Q: The target is a decapping nuclease from Caenorhabditis, with this sequence: MTKAPIDFEEEWSKISNGTLEIKWFYFPTTQSLKVDIDKIQEVKIQSQARSYAKNWGSGDFTTWWACDMKRNFRSHPERFYNVKVDIGETFKKGFTVHELDTFLVALRRWLKIQNIVFE

The starting minibinder is: QKFSLAEMKRKAEILLPKFKEEGKEALKERGEDDDDDEEKEREFRIIEYEVKFGFKSQLFLMRAEGLLEEEQ

The predicted pose of the binder on its target:
């Protein structure tokens, strides 16, 4: 079995072989959530400087945020992004992205939809 | 794969302090002047709350998904 090439990876997510892996989604098992990019119906992106999201879990039961304990406390929050993906399930899946341009290039390689929204 | 509540608590004892320290490190990295001790204390309490609430909500999620065994 050969390893699929990695299109993008950082602390909170990985994109490879059509799969978006959201790291730190399950605690304390440290299991990732693996999302088939073909199932993504919408991607919403907001600067951490202009948004609040839970550091972990869900406060309003609409989005489950993968753990990032620095999310609301960064000294340069304008350099980081809150990204959430809608795959048609009850919870949207939220995570942190730092290198947004590189992340989007990798995501768009596999993404079937054009609904990427910057808020 | 299922986990027992005892196993979850054991793993949390190891990892929750690490997450708490990560939040505290982020606050220190902001390079903030410490001329308001009440604000600093409140921010540390928010970190502690997020850690506690995160663990409780994760147990809820894992129960709902059938990933958590109940103690006998």
């Amino acid at each position: 079995m050969t390893k699929a090439p990695i299109d993008f990876e950082e602390e909170w997510s990985k994109i490879s072989n059509g799969t978006l892996e959201i790291k730190w989604f399950y605690f304390p098992t440290t299991q990732s959530l693996k999302v088939d990019i073909d199932k993504i119906q919408e991607v919403k992106i907001q600067s951490q400087a202009r948004s609040y999201a839970k550091n972990w879990g869900s406060g309003d039961f609409t989005t489950w945020w993968a753990c990032d304990m620095k999310r609301n406390f960064r000294s340069h929050p304008e350099r980081f992004y809150n990204v959430k993906v809608d795959i048609g399930e009850t919870f949207k899946k939220g995570f942190t992205v730092h290198e947004l341009d590189t992340f989007l290039v990798a995501l768009r390689r596999w993404l079937k939809i054009q609904n990427i929204v910057f808020e | 794969q299922k986990f027992s509540l005892a196993e979850m608590k054991r793993k949390a004892e190891i990892l929750l302090p690490k997450f708490k320290e990560e939040g505290k490190e982020a606050l220190k990295e902001r390079g903030e002047d410490d001329d308001d001790d009440e604000e600093k204390e409140r921010e540390f309490r928010i970190i502690e709350y997020e850690v506690k609430f995160g663990f409780k909500s994760q147990l809820f999620l894992m129960r709902a998904e059938g990933l958590l065994e109940e103690e006998q």

A: Every structure and binding outcome here comes from computation, not from measurement.

Q: The first round gives the binder methionine in place of Ala26 and glutamine in place of Gly54. What happens?

A: Ala26, in the first helix, rests against the target's Lys70 and Phe73, while Gly54, in the second, only grazes its Trp56. Predicted affinity is higher, and this becomes the best design so far. Met26 extends to the target's Arg74, and Gln54 lies against its Asn55 and Trp56. Longer side chains probably fill empty space, though either mutation could be responsible.

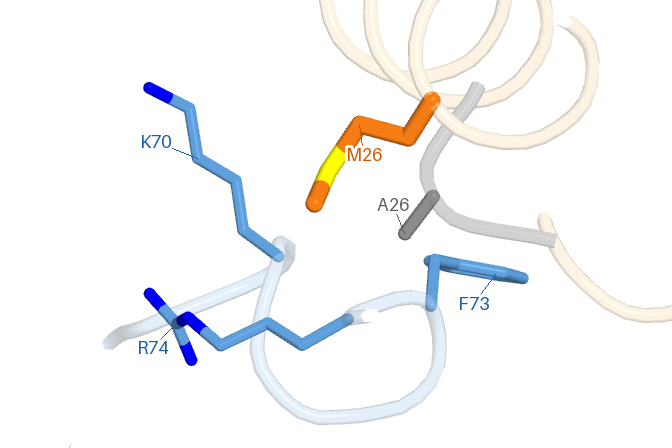
Methionine in place of Ala26 beside the target's Lys70, Phe73 and Arg74, with the old side chain gray, the new one orange and target residues blue. The close-ups each come from a single predicted structure, whose polar contacts are dashed; some don't hold up in repeat predictions, and the text doesn't count them.

Q: What about threonine in place of Met8, with leucine in place of Gln54?

A: Met8, in the first helix, touches the target's Pro28, and Gln54 its Asn55 and Trp56. Predicted affinity is about the same, so neither is kept. Thr8 still meets that proline, while Leu54 trades the target's Asn55 for Phe27. Similar packing may explain the tie.

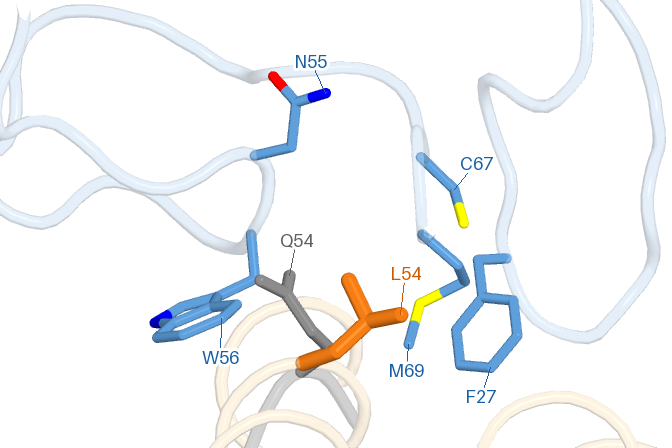
Leucine in place of Gln54, with the target's Phe27, Asn55, Trp56, Cys67 and Met69.

Q: Next come alanine in place of Glu22, valine in place of Leu27 and leucine in place of Glu50. How do they fare?

A: In the first helix, Glu22 has no stable contact and Leu27 brushes the target's Phe73. Glu50, in the second, hydrogen-bonds to the target's Asn72. The variant has lower predicted affinity and is dropped. Ala22 and Val27 change little, while Leu50 only skims the target's Ala53 and Asn72. Losing a hydrogen bond without gaining packing may be the cost.

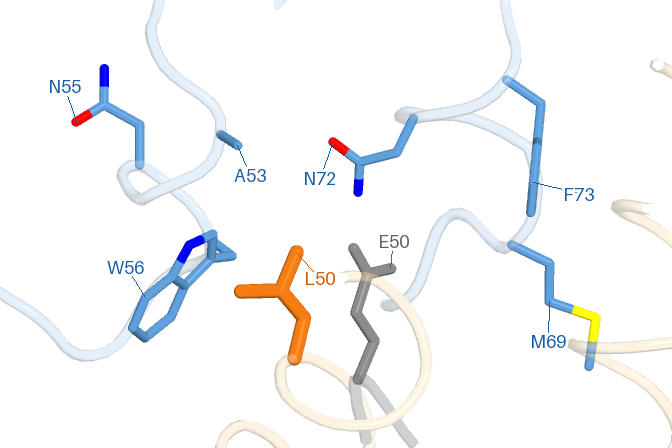
Leucine in place of Glu50, near the target's Ala53, Asn55, Trp56, Met69, Asn72 and Phe73.

Q: And glutamate in place of Lys11, tyrosine in place of Phe60 and valine in place of Ala64?

A: Lys11, in the first helix, lies on the target's Pro28 and Thr29. In the second, Phe60 meets the target's Phe61, and Ala64 its Phe91. Predicted affinity is lower, and all three are discarded. The variant cannot be placed reliably, so its contacts are unknown. Charge reversal or crowding by valine could contribute.

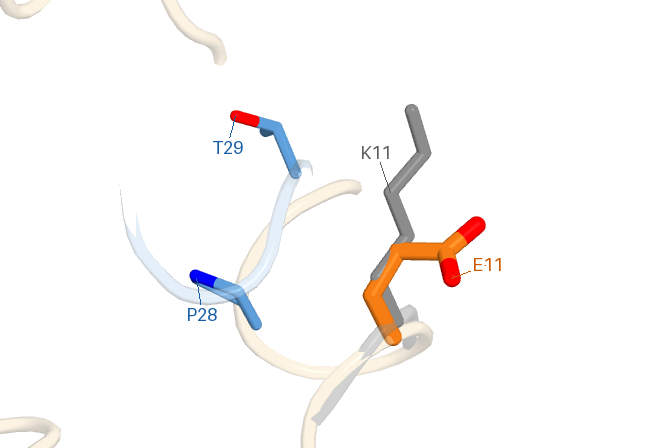
Glutamate in place of Lys11, overlaid on the earlier pose by the target's Pro28 and Thr29.

Q: What does valine in place of Ile14 do?

A: Ile14 sits in the first helix without a lasting target contact. Predicted affinity is essentially unchanged, and isoleucine stays. Valine makes no lasting contact either, so the missing carbon presumably matters little.

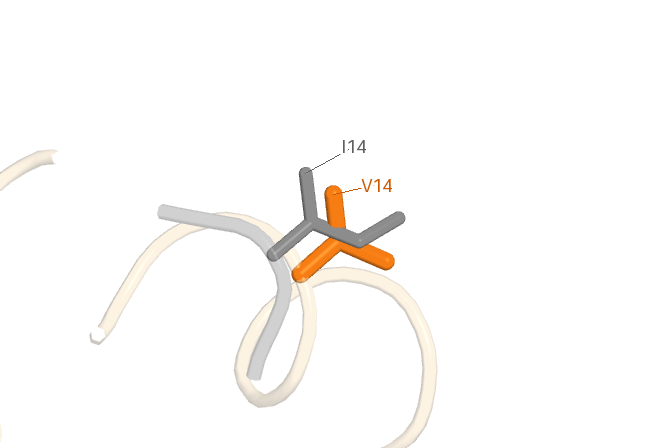
Valine in place of Ile14, with no target residue near enough to draw.

Q: Suppose the second helix takes histidine in place of Phe55, phenylalanine in place of Leu61 and aspartate in place of Glu65?

A: Phe55 covers the target's Pro28, while Leu61 and Glu65 both touch its Trp64 and Phe91. Predicted affinity is far lower, and the set is rejected. No dependable pose emerges. Histidine may be too polar against proline, or phenylalanine too bulky between the target's rings, but the effects cannot be separated.

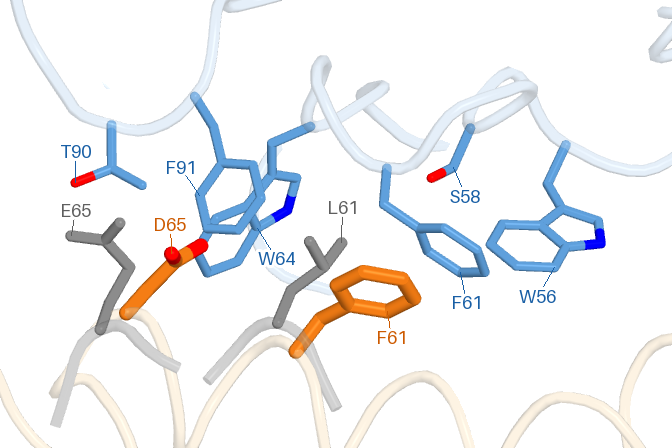
Phenylalanine in place of Leu61 and aspartate in place of Glu65, overlaid on the earlier pose near the target's Trp64 and Phe91.

Q: How about tryptophan in place of Ala12, phenylalanine in place of Gln54 and isoleucine in place of Phe55?

A: Ala12, in the first helix, and Phe55 both contact the target's Pro28, and Gln54 touches its Asn55 and Trp56. These mutations leave predicted affinity much lower and are set aside. The binder's placement is uncertain. Two new large rings might overcrowd the interface, and isoleucine lacks the flat face that suits proline.

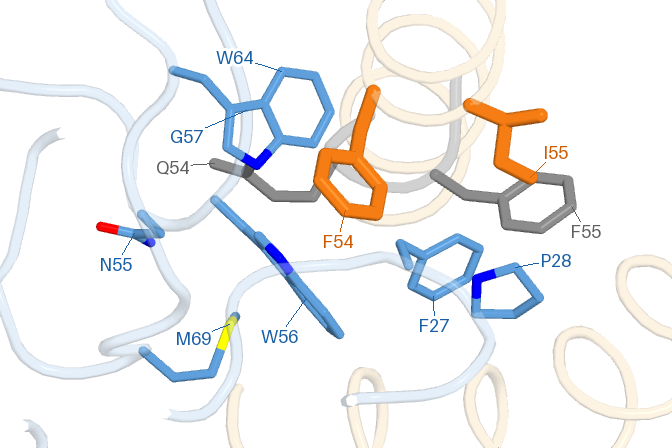
Phenylalanine in place of Gln54 and isoleucine in place of Phe55, around the target's Phe27, Pro28, Asn55 and Trp56.

Q: What follows from arginine in place of Gln58?

A: Gln58, in the second helix, packs against the target's Phe27 and Trp64, hydrogen-bonding to the former's backbone and to the latter. Predicted affinity is far lower, so glutamine remains. There is no trustworthy pose to inspect. A compact amide both donates and accepts hydrogen bonds, and the longer, charged arginine probably cannot reproduce that fit.

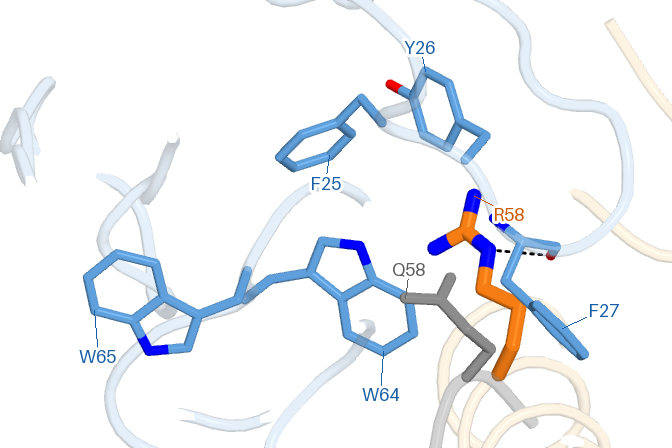
Arginine in place of Gln58, among the target's Phe25, Tyr26, Phe27, Trp64 and Trp65.

Q: Another round combines isoleucine in place of Phe3, tyrosine in place of Arg30 and phenylalanine in place of Leu61. What results?

A: Phe3, in the opening loop, touches the target's Tyr26, Thr29 and Gln31. Arg30, in the first helix, grazes the target's Phe73 and Ser75, and Leu61 meets its Trp64 and Phe91. Much lower predicted affinity rules the combination out, and its pose is unresolved. Phe61 in the binder has now accompanied two large losses, which suggests crowding without isolating it.

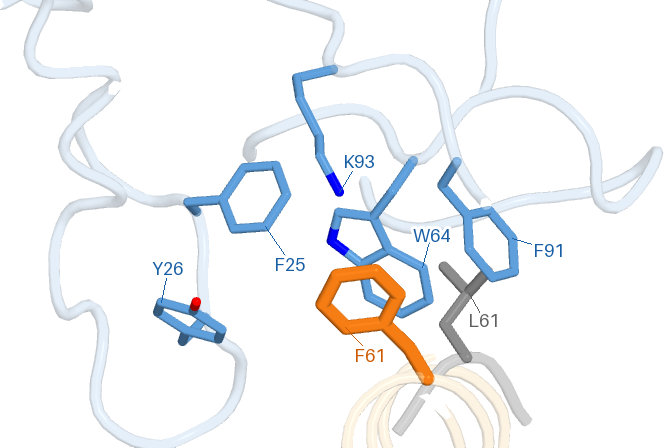
Phenylalanine in place of Leu61, with the target's Phe25, Tyr26, Trp64, Phe91 and Lys93.

Q: And histidine in place of Gln1?

A: Gln1, at the tip of the opening loop, hydrogen-bonds to the target's Gln31. Predicted affinity is far lower, and the mutation is abandoned. No reliable pose is found. That bond may be lost, but one terminal contact hardly explains so large an effect.

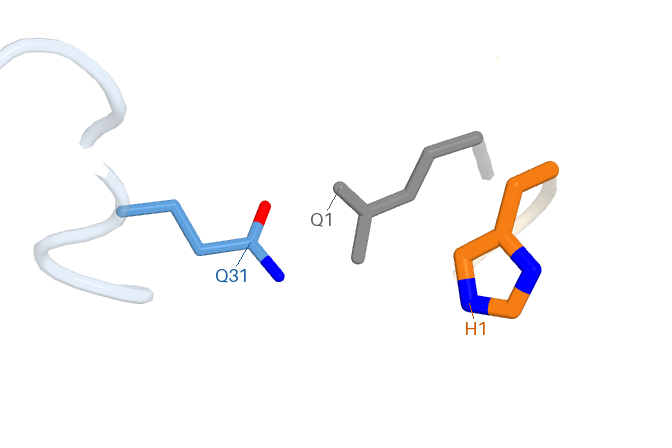
Histidine in place of Gln1, beside the target's Gln31.

Q: What if the second helix gets alanine in place of Glu43, alanine in place of Glu50 and asparagine in place of Leu61?

A: Glu43 has no regular partner, Glu50 hydrogen-bonds to the target's Asn72, and Leu61 contacts its Trp64 and Phe91. Predicted affinity is far higher, making this the best design so far.

Ala43 now touches the target's Phe73, Ala50 meets its Trp56 and Met69, and Asn61 keeps leucine's partners. The binder's Gln54 also gains a hydrogen bond to the backbone of the target's Trp65. Trimming two charged side chains may let the helix settle closer, though no single mutation can be credited. Glu50's hydrogen bond appears dispensable, so the earlier leucine may simply have fitted poorly.

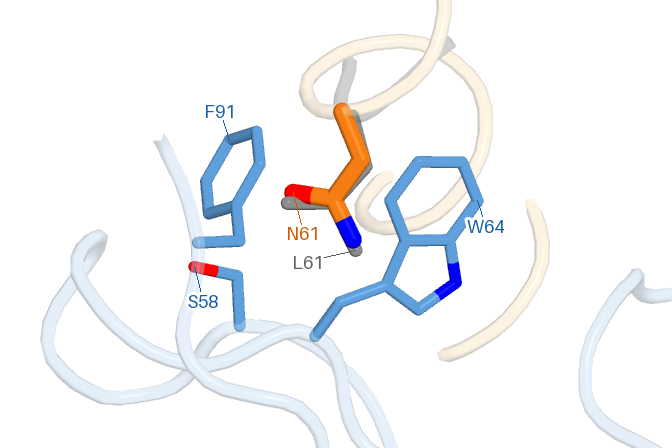
Asparagine in place of Leu61, with the target's Ser58, Trp64 and Phe91.

Q: What comes of alanine in place of Gly23?

A: Gly23, in the first helix, is only just in reach of the target's Phe73. With alanine, predicted affinity is higher, and this is now the best design so far. The new methyl group rests on that ring. It probably fills a small gap, and alanine also favors a helix more than glycine does.

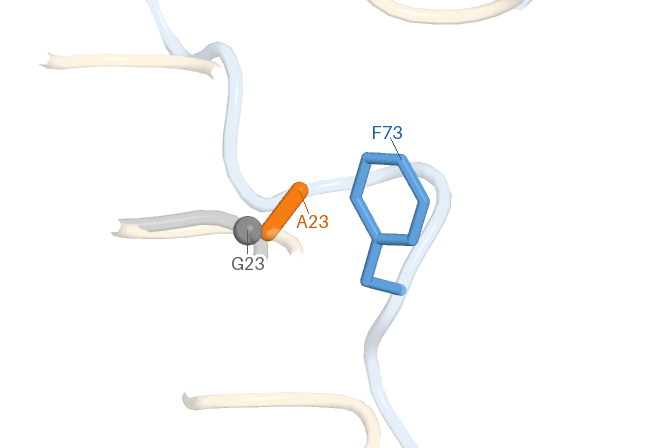
Alanine in place of Gly23, next to the target's Phe73.

Q: How do glutamate in place of Asp34, glutamate in place of Tyr49 and tyrosine in place of Phe60 compare?

A: Asp34, in the connecting loop, and Tyr49, in the second helix, make no consistent contact. Phe60 lies against the target's Phe61 and Phe91. Predicted affinity barely moves, and none is adopted. Both glutamates stay off the target and Tyr60 keeps the same partners, so the interface seems undisturbed.

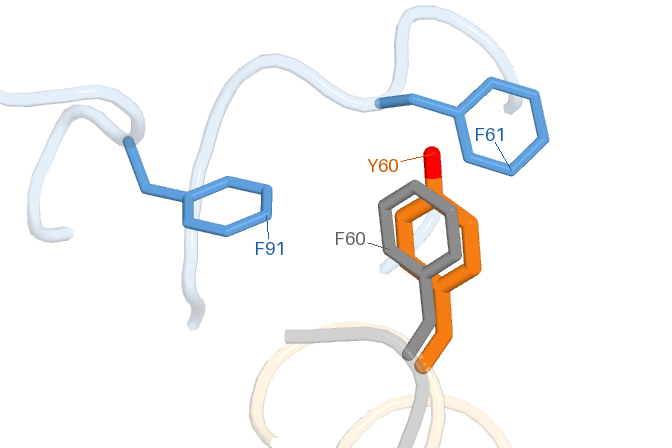
Tyrosine in place of Phe60, with the target's Phe61 and Phe91.

Q: What about glycine in place of Ala23, with methionine in place of Ala43?

A: Both alanines touch the target's Phe73. The pair gives lower predicted affinity, so the alanines stay. Gly23 loses the contact. Met43 keeps it, but the binder's Ala50 and Val51 come away from the target's Met69. Removing the helpful methyl probably hurts, and methionine may also prop the helix away.

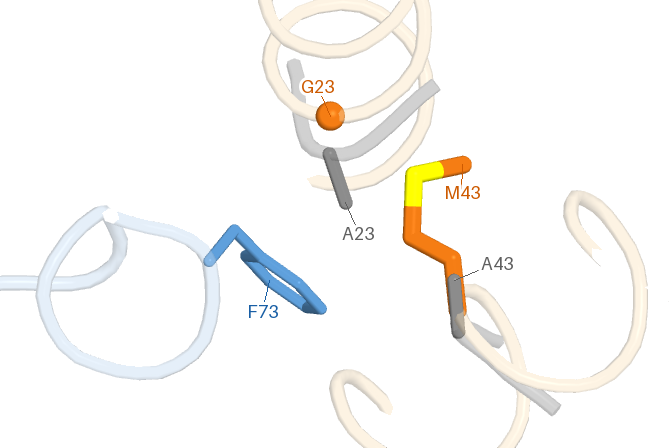
Methionine in place of Ala43 and glycine in place of Ala23, around the target's Phe73.

Q: And phenylalanine in place of Met8, leucine in place of Glu22 and tyrosine in place of Phe53?

A: Met8 touches the target's Pro28. Glu22 now forms a salt bridge with the target's Lys70, though it also sits near its like-charged Glu11. Phe53, in the second helix, lies on the target's Gly57 and Ser58. Predicted affinity is much lower, and nothing is retained. Without a credible pose, the lost salt bridge and the added bulk both remain possible causes.

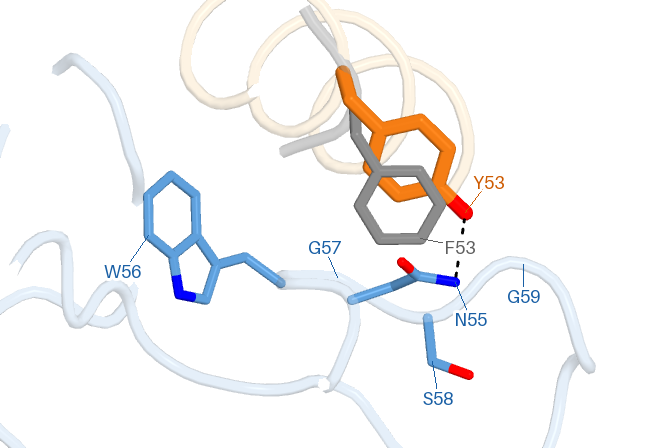
Tyrosine in place of Phe53, along the target's Asn55 to Gly59.

Q: What does tyrosine in place of Phe60 do alone?

A: Phe60 contacts the target's Phe61 and Phe91. Predicted affinity stays about level, and phenylalanine is kept. Tyrosine meets the same two rings, so its hydroxyl seems tolerated. That suggests the earlier loss involving Tyr60 came from Glu11 or Val64 in the binder, although the surrounding design differed.

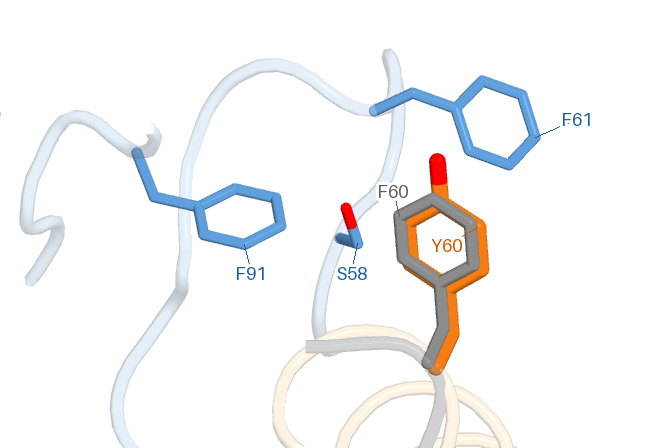
Tyrosine in place of Phe60, near the target's Ser58, Phe61 and Phe91.

Q: How does the binder take leucine in place of Ala23 and isoleucine in place of Met62?

A: Ala23 touches the target's Phe73, and Met62, in the second helix, its Trp64. Predicted affinity is far lower, and both are dropped. The new residues keep those partners, but the binder's Met26, Arg30 and Ala43 lose the target's Arg74, Ser75 and Phe73, respectively. Leucine may wedge that loop away, though the branched isoleucine could share the blame.

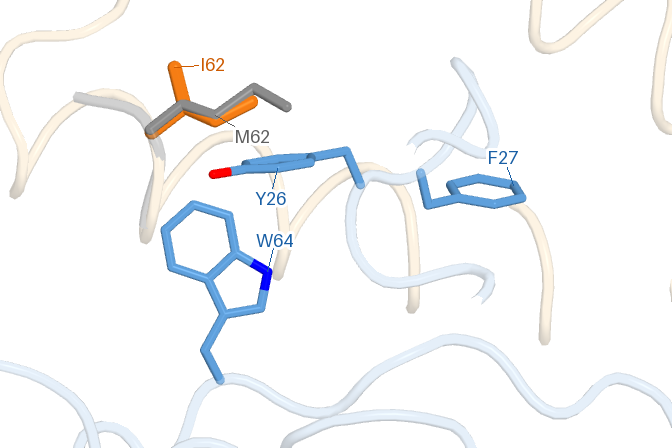
Isoleucine in place of Met62, with the target's Tyr26, Phe27 and Trp64.

Q: Which design is best overall?

A: The one carrying Ala23, Met26, Ala43, Ala50, Gln54 and Asn61. Its interface is modelled with confidence, and its predicted affinity is far higher than the starting design's.

Its sequence is: QKFSLAEMKRKAEILLPKFKEEAKEMLKERGEDDDDDEEKERAFRIIEYAVKFQFKSQLFNMRAEGLLEEEQ

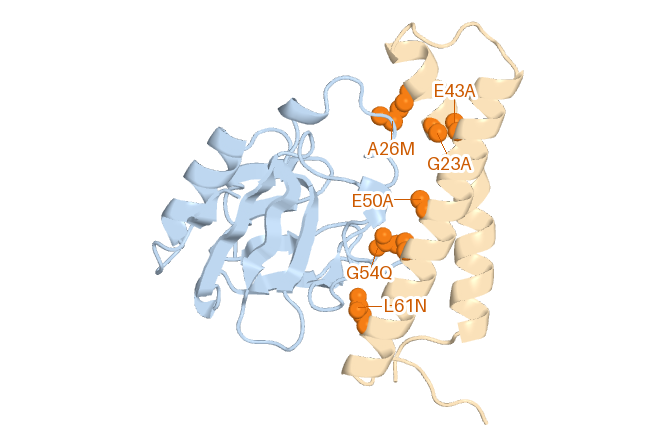
The final complex, with the target pale blue, the binder pale orange and side chains that differ from the start as orange spheres.

Q: What does this target want from a binder?

A: The predictions favor close nonpolar packing around well-placed amides. The binder's Leu15, Phe19 and Phe55 cover the target's Phe27, and its Gln58 and Gln54 hydrogen-bond to target backbone, at Phe25 and Phe27 for the former and Trp65 for the latter. Gln58 seems particularly sensitive, whereas leucine at 54 was tolerated in an earlier design.

Around the target's Phe73 and Met69, the predictions favor alanines at binder positions 23, 43 and 50, with the longer Met26 reaching along the loop and Glu22 pairing with the target's Lys70. Near the target's Phe91, either phenylalanine or tyrosine suits binder position 60, with a compact asparagine at 61.

They argue against arginine at binder position 58, glycine at 23 and, for unclear reasons, histidine at 1. With less certainty, since those mutations come in groups, they also disfavor bulky side chains at 23, 43 and 61, and replacing Phe55.